Recognition of a Bacteroidota sigma-70 factor by a helical minibinder

A protein surface that mixes nonpolar side chains with charged ones poses a double problem: a binder has to cover the hydrocarbon while leaving each polar group either a partner or access to water. The site considered here, on an RNA polymerase sigma-70 factor from Bacteroidota, was of this kind, with leucines, isoleucines and valines set among arginines on a mostly helical framework. Every structure and effect reported below rests on computed prediction rather than measurement.

The target sequence was: MLMPDDAVLQSEIALGNQGAFRELFEKHRAKLYNYLYTVVKSKEIAEEIVIDVFLKIWTGRELITEIRNMDAFLHKVAYNKALDFFRIASRNAALQKLIRREMEEAREKQADHRLQEWECKEIINRALERLSPQRRIIFTLSRMEGLSYDQIAEKLHLSRNTVRNTMAETLRSLRSYLKEHEINAVLLLCFLVSR

The starting binder, of 80 residues, was: SDEDEELGIIYALAISLLVSIASEATGVSEEEIRAFMDRAIEEEGEPLSEEEIENLTAEQRFQASLNALIDFLIVQFLIQ

Predicted structure:
């Protein structure tokens, strides 16, 4: 018997069909388990995470039809749960200490005034000024005003693909410019932490 | 590979720590920051085939997450 398409199963699960849920579980469980085992290296933990992932699918089934790629969604949820286990177990405590030390060193460099917050603001403003008017408007509508690409496309009389491609090019340009001026995520965080 | 998966865990823990710090600094919840990052990755990224997704390295995933976090921080920095 061929397994139904995920979209069909998702529709039935949203209606409370336990049989459809069992079919979804059986369709995906082995691949998800194998992935989790490579990550957590424990049969028991991998099995527990698989069960927990599918329990969350069932309890949140009213929203299941919004999932467009079930494989990708299951992988992402399982991956995040594995991360939670490792965070709690403090397996990478040395990494956590190192990152915290890097943040403290960056904070000390701020106090030493090597790169001031106003200089960072000027660099970011210059990065935005380098954008064409169209790129700047699209960036502002998307990131500052929260419009979807469809809404931006309608507002500016452009295709969605044009908006997406323009935005991708714009963000790469901004990040490249910041990198040229040695502005990275850690430095931005330090300024935000210090207000 | 097993090495790539182990690196992936380390990188993901680094991103989680950075998100936690960003959450404290901005007052935006970690859940909201991760939602912003997921949307930024999805909207910016070229559609990937299932094969291409399976072949992403830990470093590629880390860079995508880091880029999305940078986008969030730029927005927060601009609105002050």
């Amino acid at each position: 018997m061929l397994m139904p398409d995920d979209a069909v199963l998702q529709s039935e699960i949203a209606l409370g069909n336990q049989g459809a849920f069992r079919e979804l579980f059986e369709k995906h469980r082995a691949k998800l388990y194998n992935y989790l085992y490579t990550v957590v290296k424990s049969k028991e933990i991998a099995e527990e995470i698989v069960i927990d992932v599918f329990l969350k699918i069932w309890t949140g089934r009213e929203l299941i039809t919004e999932i467009r790629n079930m494989d990708a969604f299951l992988h992402k949820v399982a991956y995040n749960k594995a991360l939670d286990f490792f965070r709690i177990a403090s397996r990478n405590a040395a990494l956590q200490k190192l990152i915290r030390r890097e943040m403290e060193e960056a904070r000390e460099k701020q106090a030493d005034h090597r790169l001031q917050e106003w200089e960072c603001k000027e660099i970011i403003n210059r990065a935005l000024e380098r954008l064409s008017p169209q790129r700047r408007i699209i960036f502002t509508l998307s990131r500052m005003e929260g419009l979807s690409y469809d809404q931006i496309a309608e507002k500016l009389h452009l295709s969605r693909n044009t908006v997406r491609n323009t935005m991708a090019e714009t963000l790469r340009s901004l990040r490249s410019y910041l990198k040229e001026h040695e502005i990275n995520a850690v430095l931005l965080l330090c300024f935000l932490v210090s207000r | 590979s097993d090495e790539d998966e182990e690196l992936g865990i380390i990188y993901a823990l680094a991103i989680s720590l950075l998100v936690s710090i960003a959450s404290e600094a901005t007052g935006v919840s970690e859940e909201e920051i991760r939602a912003f990052m997921d949307r930024a990755i999805e909207e910016e990224g070229e559609p990937l085939s299932e094969e291409e997704i399976e072949n992403l390295t830990a470093e590629q995933r880390f860079q995508a997450s880091l880029n999305a976090l940078i986008d969030f921080l730029i927005v927060q920095f601009l609105i002050q």

At the start, binder helix 1 lay against target residues including Y79, L95, I99 and L189. Helix 2 brought glutamates to the target's R143 and R175, and helix 4 met those same arginines as well as a nonpolar surface around I124 and L188. Each mutant was made from the running best and compared with it.

The first mutant carried D71W, in binder helix 4, where the aspartate had formed a salt bridge with the target's R175. The change was computed to be unfavorable, and the binder could no longer be placed reliably. Loss of the charge pair, the bulk of an indole ring, or both may have been responsible.

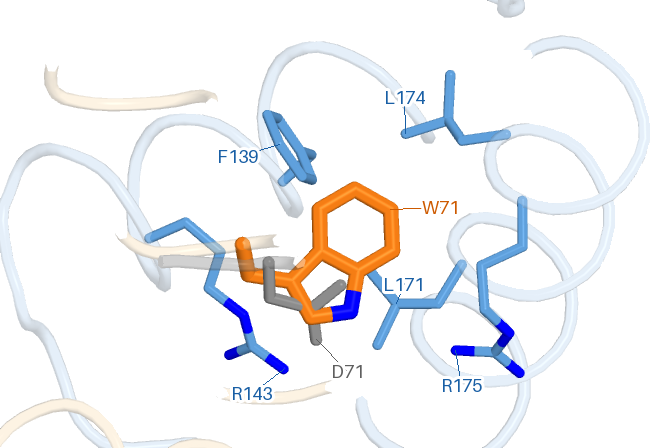
D71W is shown with the old side chain in gray, the new one in orange and target residues, including R143, L171 and R175, in blue. These views use one predicted model apiece and draw its polar contacts as dashes; the text counts only contacts that most of the models share.

L13I altered a helix 1 leucine that had only grazed the target's L83, R87, N92 and L95. Predicted affinity was essentially unchanged, and the starting design remained the running best. The isoleucine rested against target residues Y79, A82 and F86, but these closer contacts brought no evident advantage.

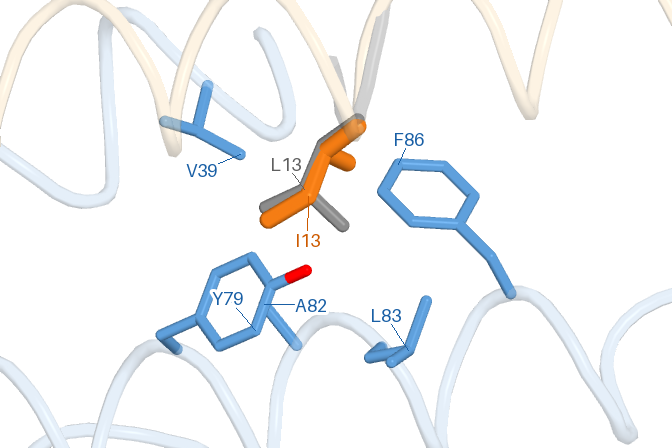
L13I is shown near target residues Y79, A82 and F86, with the old binder laid onto the new pose.

At the neighboring position, A14Y replaced an alanine that had scarcely reached the target's L95 and I99. This mutant outperformed the start in silico and became the running best. The tyrosine packed against both residues, which suggests that its ring covered nonpolar surface a methyl group had left open. Elsewhere, binder E5 gained a contact with target D52 and a salt bridge with target K81, and binder E6 met target I88.

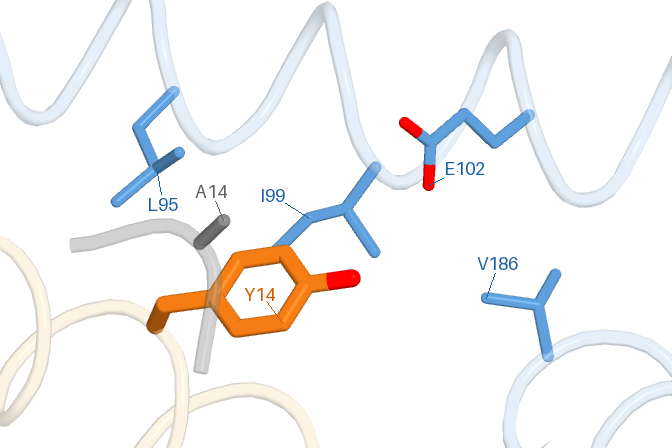
A14Y is shown with target residues L95, I99, E102 and V186.

The next mutant combined R34I, L73V and F77I. In helix 2, R34 had lain against the target's E44 and the like-charged K43. In helix 4, L73 had touched target A185, L188, L189 and L192, while F77 had sat among target E117, C120, K121, I124, L188, F191 and L192. Predicted affinity fell. I34 had no lasting partner, V73 kept only L188 and L192, and I77 kept only K121 and I124. Thinner packing along helix 4 is a plausible cause, although the loss could not be assigned to any one change.

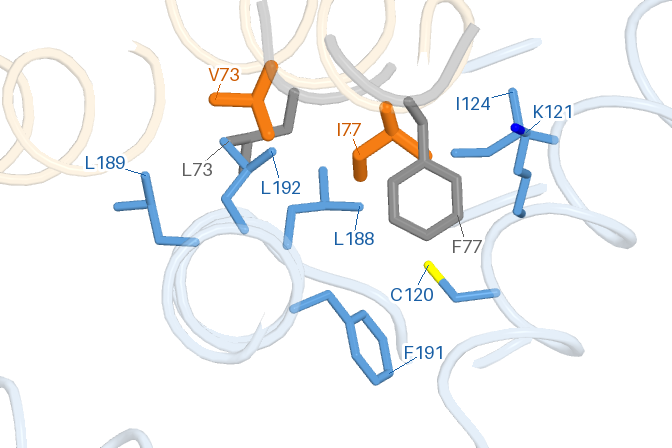
F77I and L73V are shown with target residues including K121, I124, L188 and L192.

L17I, E43M and L78F were also made together. L17, in helix 1, had contacted the target's Q96 and I99, and L78, in helix 4, the target's I124, L128 and M144. E43, in helix 2, had touched target S148 and Y149, with a hydrogen bond to the Y149 backbone and a salt bridge to R160. The combination underperformed in silico. I17 retained its partners, F78 added target N125, and M43 stayed against Y149 with a backbone hydrogen bond but no salt bridge. The missing charge pair need not have been the cause, since either reshaped nonpolar residue could have fitted less well.

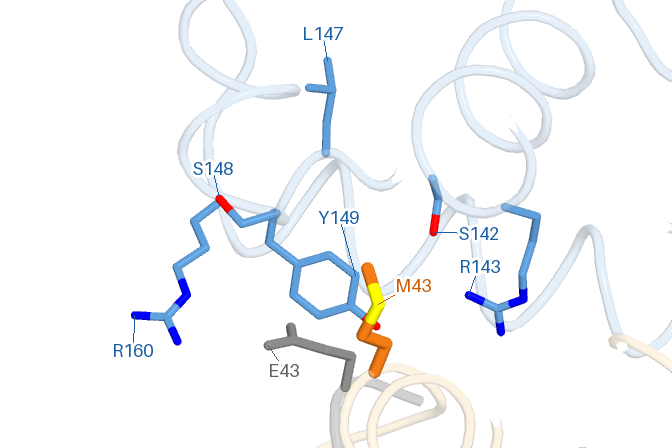
E43M is shown with target residues including S148, Y149 and R160.

R34M, made alone, replaced the binder arginine beside the target's K43 and E44. The change was computed to be neutral and was not retained. The binder shifted, leaving the methionine in glancing contact with target N80, and helix 1 traded some contacts for others. Any relief of repulsion from K43 was apparently small or offset by the rearrangement.

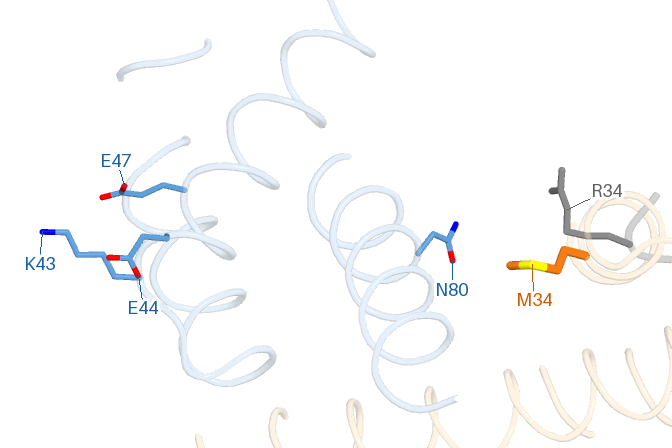
R34M is shown with target residues K43, E44, E47 and N80.

Another mutant carried L13N, Y14M and V19H, all in helix 1. In the running best, L13 had rested on the target's I45, F85 and N92, Y14 had covered L95 and I99, and V19 had brushed target E44. The result was a predicted loss. The binder moved, and none of the new side chains held a steady contact. Removing nonpolar and aromatic surface probably loosened the helix, though the share of each change was unresolved.

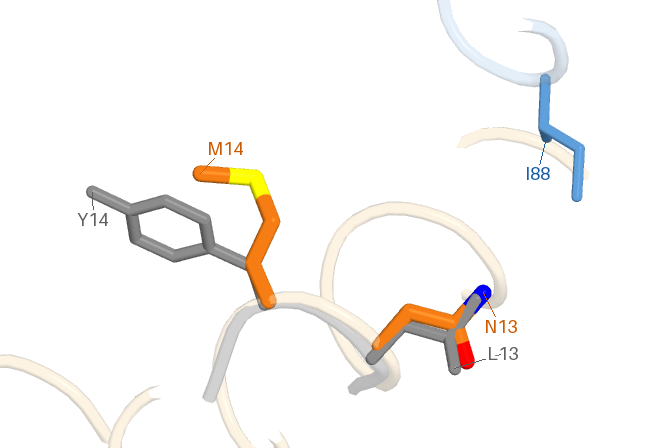
Y14M and L13N are shown with target residue I88, with the old binder laid onto the new pose.

A25E changed a helix 1 alanine that had nestled against the target's L192 and V193. Predicted affinity fell sharply, and no dependable binding arrangement emerged. A carboxylate on a fairly short side chain may have been unable to stay hydrated beside these nonpolar residues.

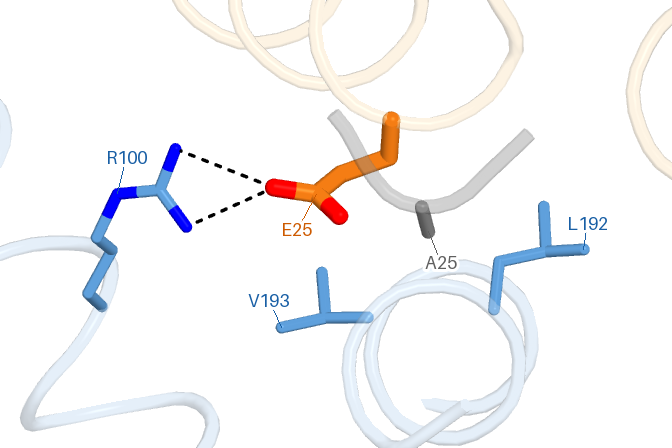
A25E is shown with target residues R100, L192 and V193.

In S16N, the residue replaced was a helix 1 serine in faint contact with the target's S42 and E44. The mutant performed on a par with the running best in silico and was set aside. The asparagine found no consistent partner, as might be expected for a swap of small polar groups at the edge of an interface.

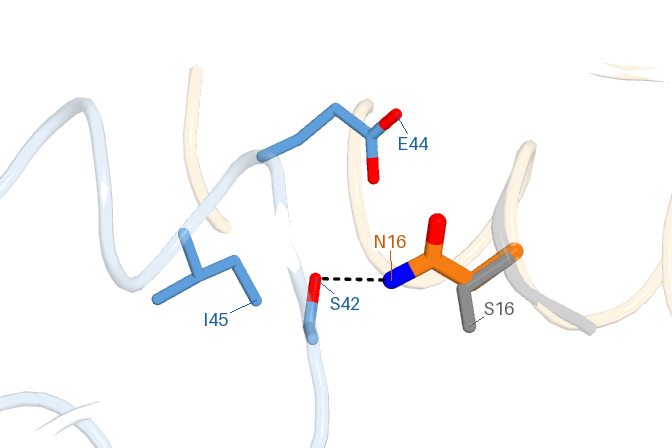
S16N is shown with target residues S42, E44 and I45.

Y14T exchanged the binder tyrosine lying on the target's L95 and I99 for threonine. This was computed to be unfavorable, and the position of the binder became uncertain. Threonine, like the original alanine, was probably too short to cover the patch as the ring did.

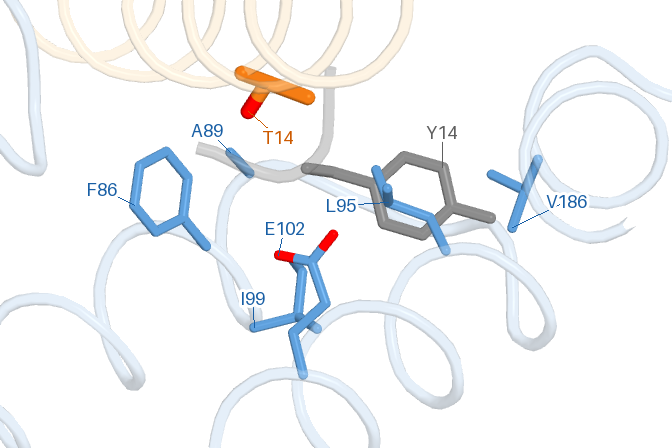
Y14T is shown with target residues including F86, L95 and I99.

E43G removed the binder side chain that had touched the target's S148 and Y149 and paired with R160. Predicted affinity held about level, and the running best was kept. Glycine made only marginal contact with target Y149 and R164. The salt bridge therefore seemed to contribute little, as is common when water competes for both charges.

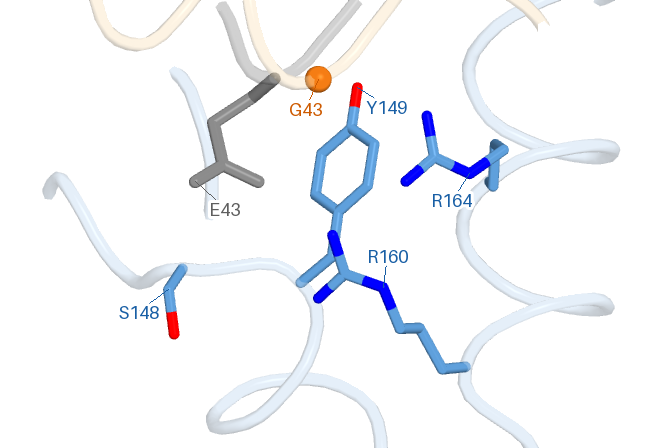
E43G is shown with target residues S148, Y149, R160 and R164.

L73K placed a lysine where the helix 4 leucine had met the target's A185, L188, L189 and L192. The mutant underperformed in silico and gave no trustworthy pose. A likely reason is the cost of burying an ammonium group among side chains that cannot compensate its charge.

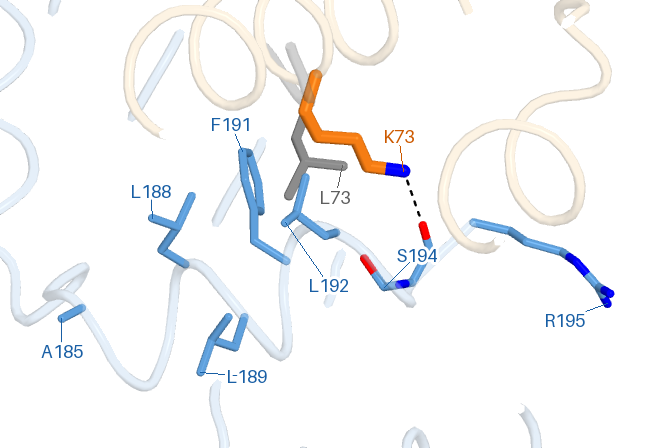
L73K is shown with target residues including A185, L188, L189 and L192.

A25R returned to the binder alanine against the target's L192 and V193. There was no appreciable predicted gain or loss, and alanine stayed. In a shifted pose, the arginine lay along target L189 and hydrogen-bonded to the backbone of L189 and C190. Size or charge as such thus could not explain the glutamate result. Arginine may have been tolerated because it reaches farther and can donate hydrogen bonds to backbone carbonyls, which a carboxylate cannot.

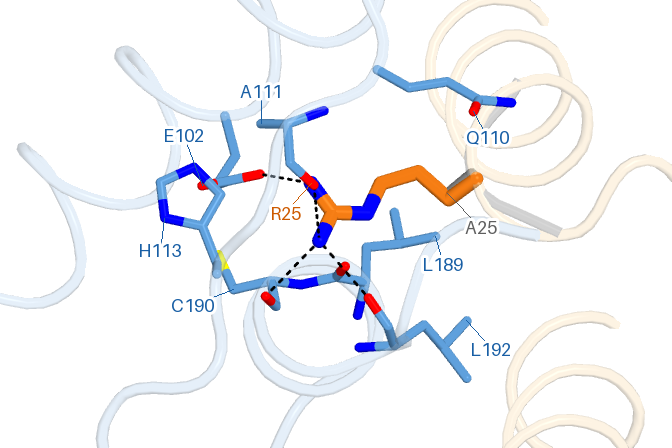
A25R is shown near target residues L189, C190 and L192, with the old binder laid onto the new pose.

I70Q replaced a helix 4 isoleucine that had touched the target's A185. Predicted affinity rose markedly, and the mutant became the running best, now carrying A14Y and I70Q. The glutamine packed against target N184 and A185 and formed a hydrogen bond to the A185 backbone. Backbone groups often lack partners where a loop enters a helix, as it did here, so the amide plausibly satisfied one that isoleucine could only cover. A new salt bridge from binder E46 to target R160 may also have helped.

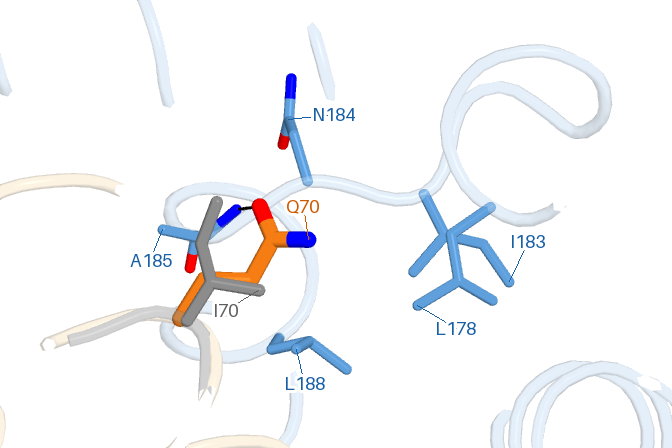
I70Q is shown with target residues including I183, N184 and A185.

On this background, L73A shortened the binder leucine that still contacted the target's A185, L188, L189 and L192. The change made little computed difference and was not carried forward. Alanine reached only L188, and the binder shifted, with helix 1 gaining contacts at target V39 and Y79 while losing some at L95 and I99. That adjustment may have compensated for the smaller side chain. Position 73 appeared to tolerate lost bulk better than a positive charge, although lysine had been tested on an earlier background.

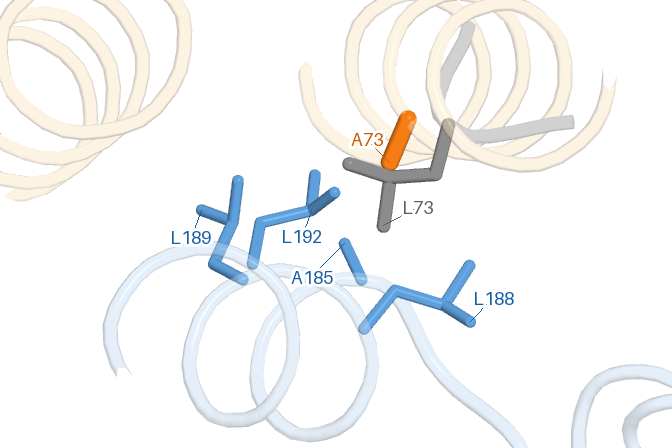
L73A is shown with target residues A185, L188, L189 and L192.

E6D, L17A and I79R were introduced together. In helix 1, E6 had formed a salt bridge with the target's R91 and L17 had rested on L95 and I99, while I79, in helix 4, had lacked a stable partner. The combination was computed to be favorable and became the running best. D6 hydrogen-bonded to target Y79 and packed against Y79 and L83, A17 kept the L95 contact, and binder R79 hydrogen-bonded to the backbone of target M144. Binder E3, L7 and I10 also gained contacts with target Y79, V39 and L83, respectively. The new hydrogen bonds and closer seating of helix 1 could account for the gain, but no change was tested separately.

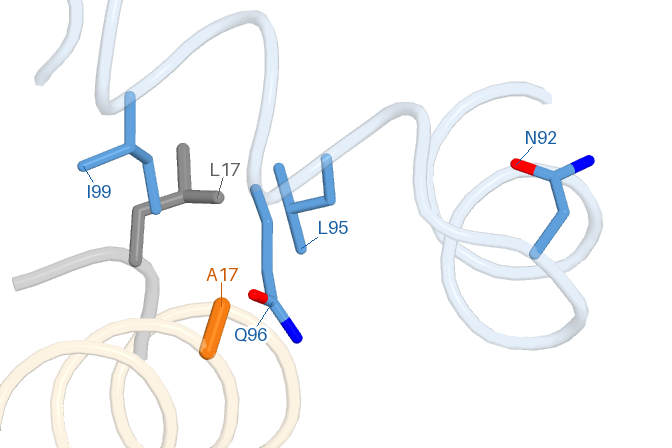
L17A is shown with target residues N92, L95, Q96 and I99.

F36V altered a helix 2 phenylalanine that had leaned on the target's R143. Predicted affinity barely moved, and the running best stood. Valine made no persistent contact, while binder Q76 gained one with target L192. The ring's contact with the arginine was presumably either minor or readily offset.

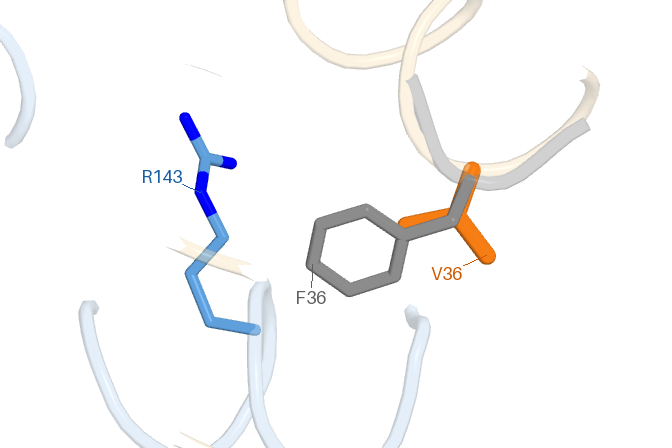
F36V is shown with target residue R143.

The best design overall carried E6D, A14Y, L17A, I70Q and I79R. It far outperformed the start in silico, and its interface was predicted with confidence. Its sequence was: SDEDEDLGIIYALYISALVSIASEATGVSEEEIRAFMDRAIEEEGEPLSEEEIENLTAEQRFQASLNALQDFLIVQFLRQ

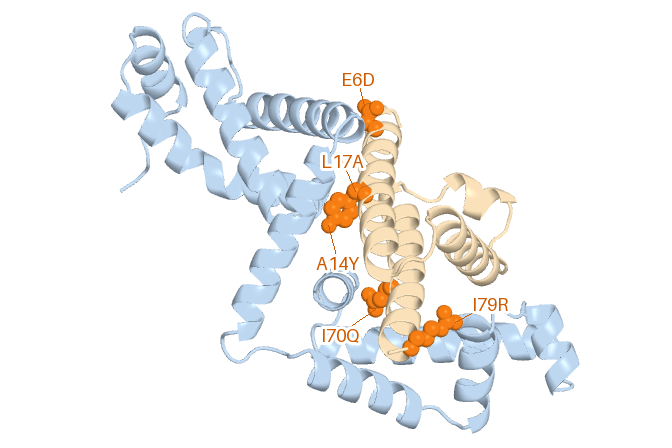
The whole final complex is shown with the target in pale blue, the binder in pale orange and the side chains that differ from the start as orange spheres.

For this target, the predictions most clearly favored a large aromatic side chain at binder position 14, near the target's L95 and I99, and a glutamine at position 70, able to hydrogen-bond to the backbone of target A185. They also favored keeping binder D71 opposite target R175. Binder F77 made broad nonpolar contact around target I124 and L188, although its importance was never isolated, and binder D6, A17 and R79 were supported only as a set. Single changes at binder positions 13, 16, 34, 36 and 43 mattered little.

Against the target's nonpolar stretch from A185 to V193, the predictions accepted leucine or alanine at binder position 73 and alanine or arginine at position 25, the second choice in each case coming with a shifted pose. They disfavored threonine at 14, tryptophan at 71, lysine at 73 and, most strongly, glutamate at 25.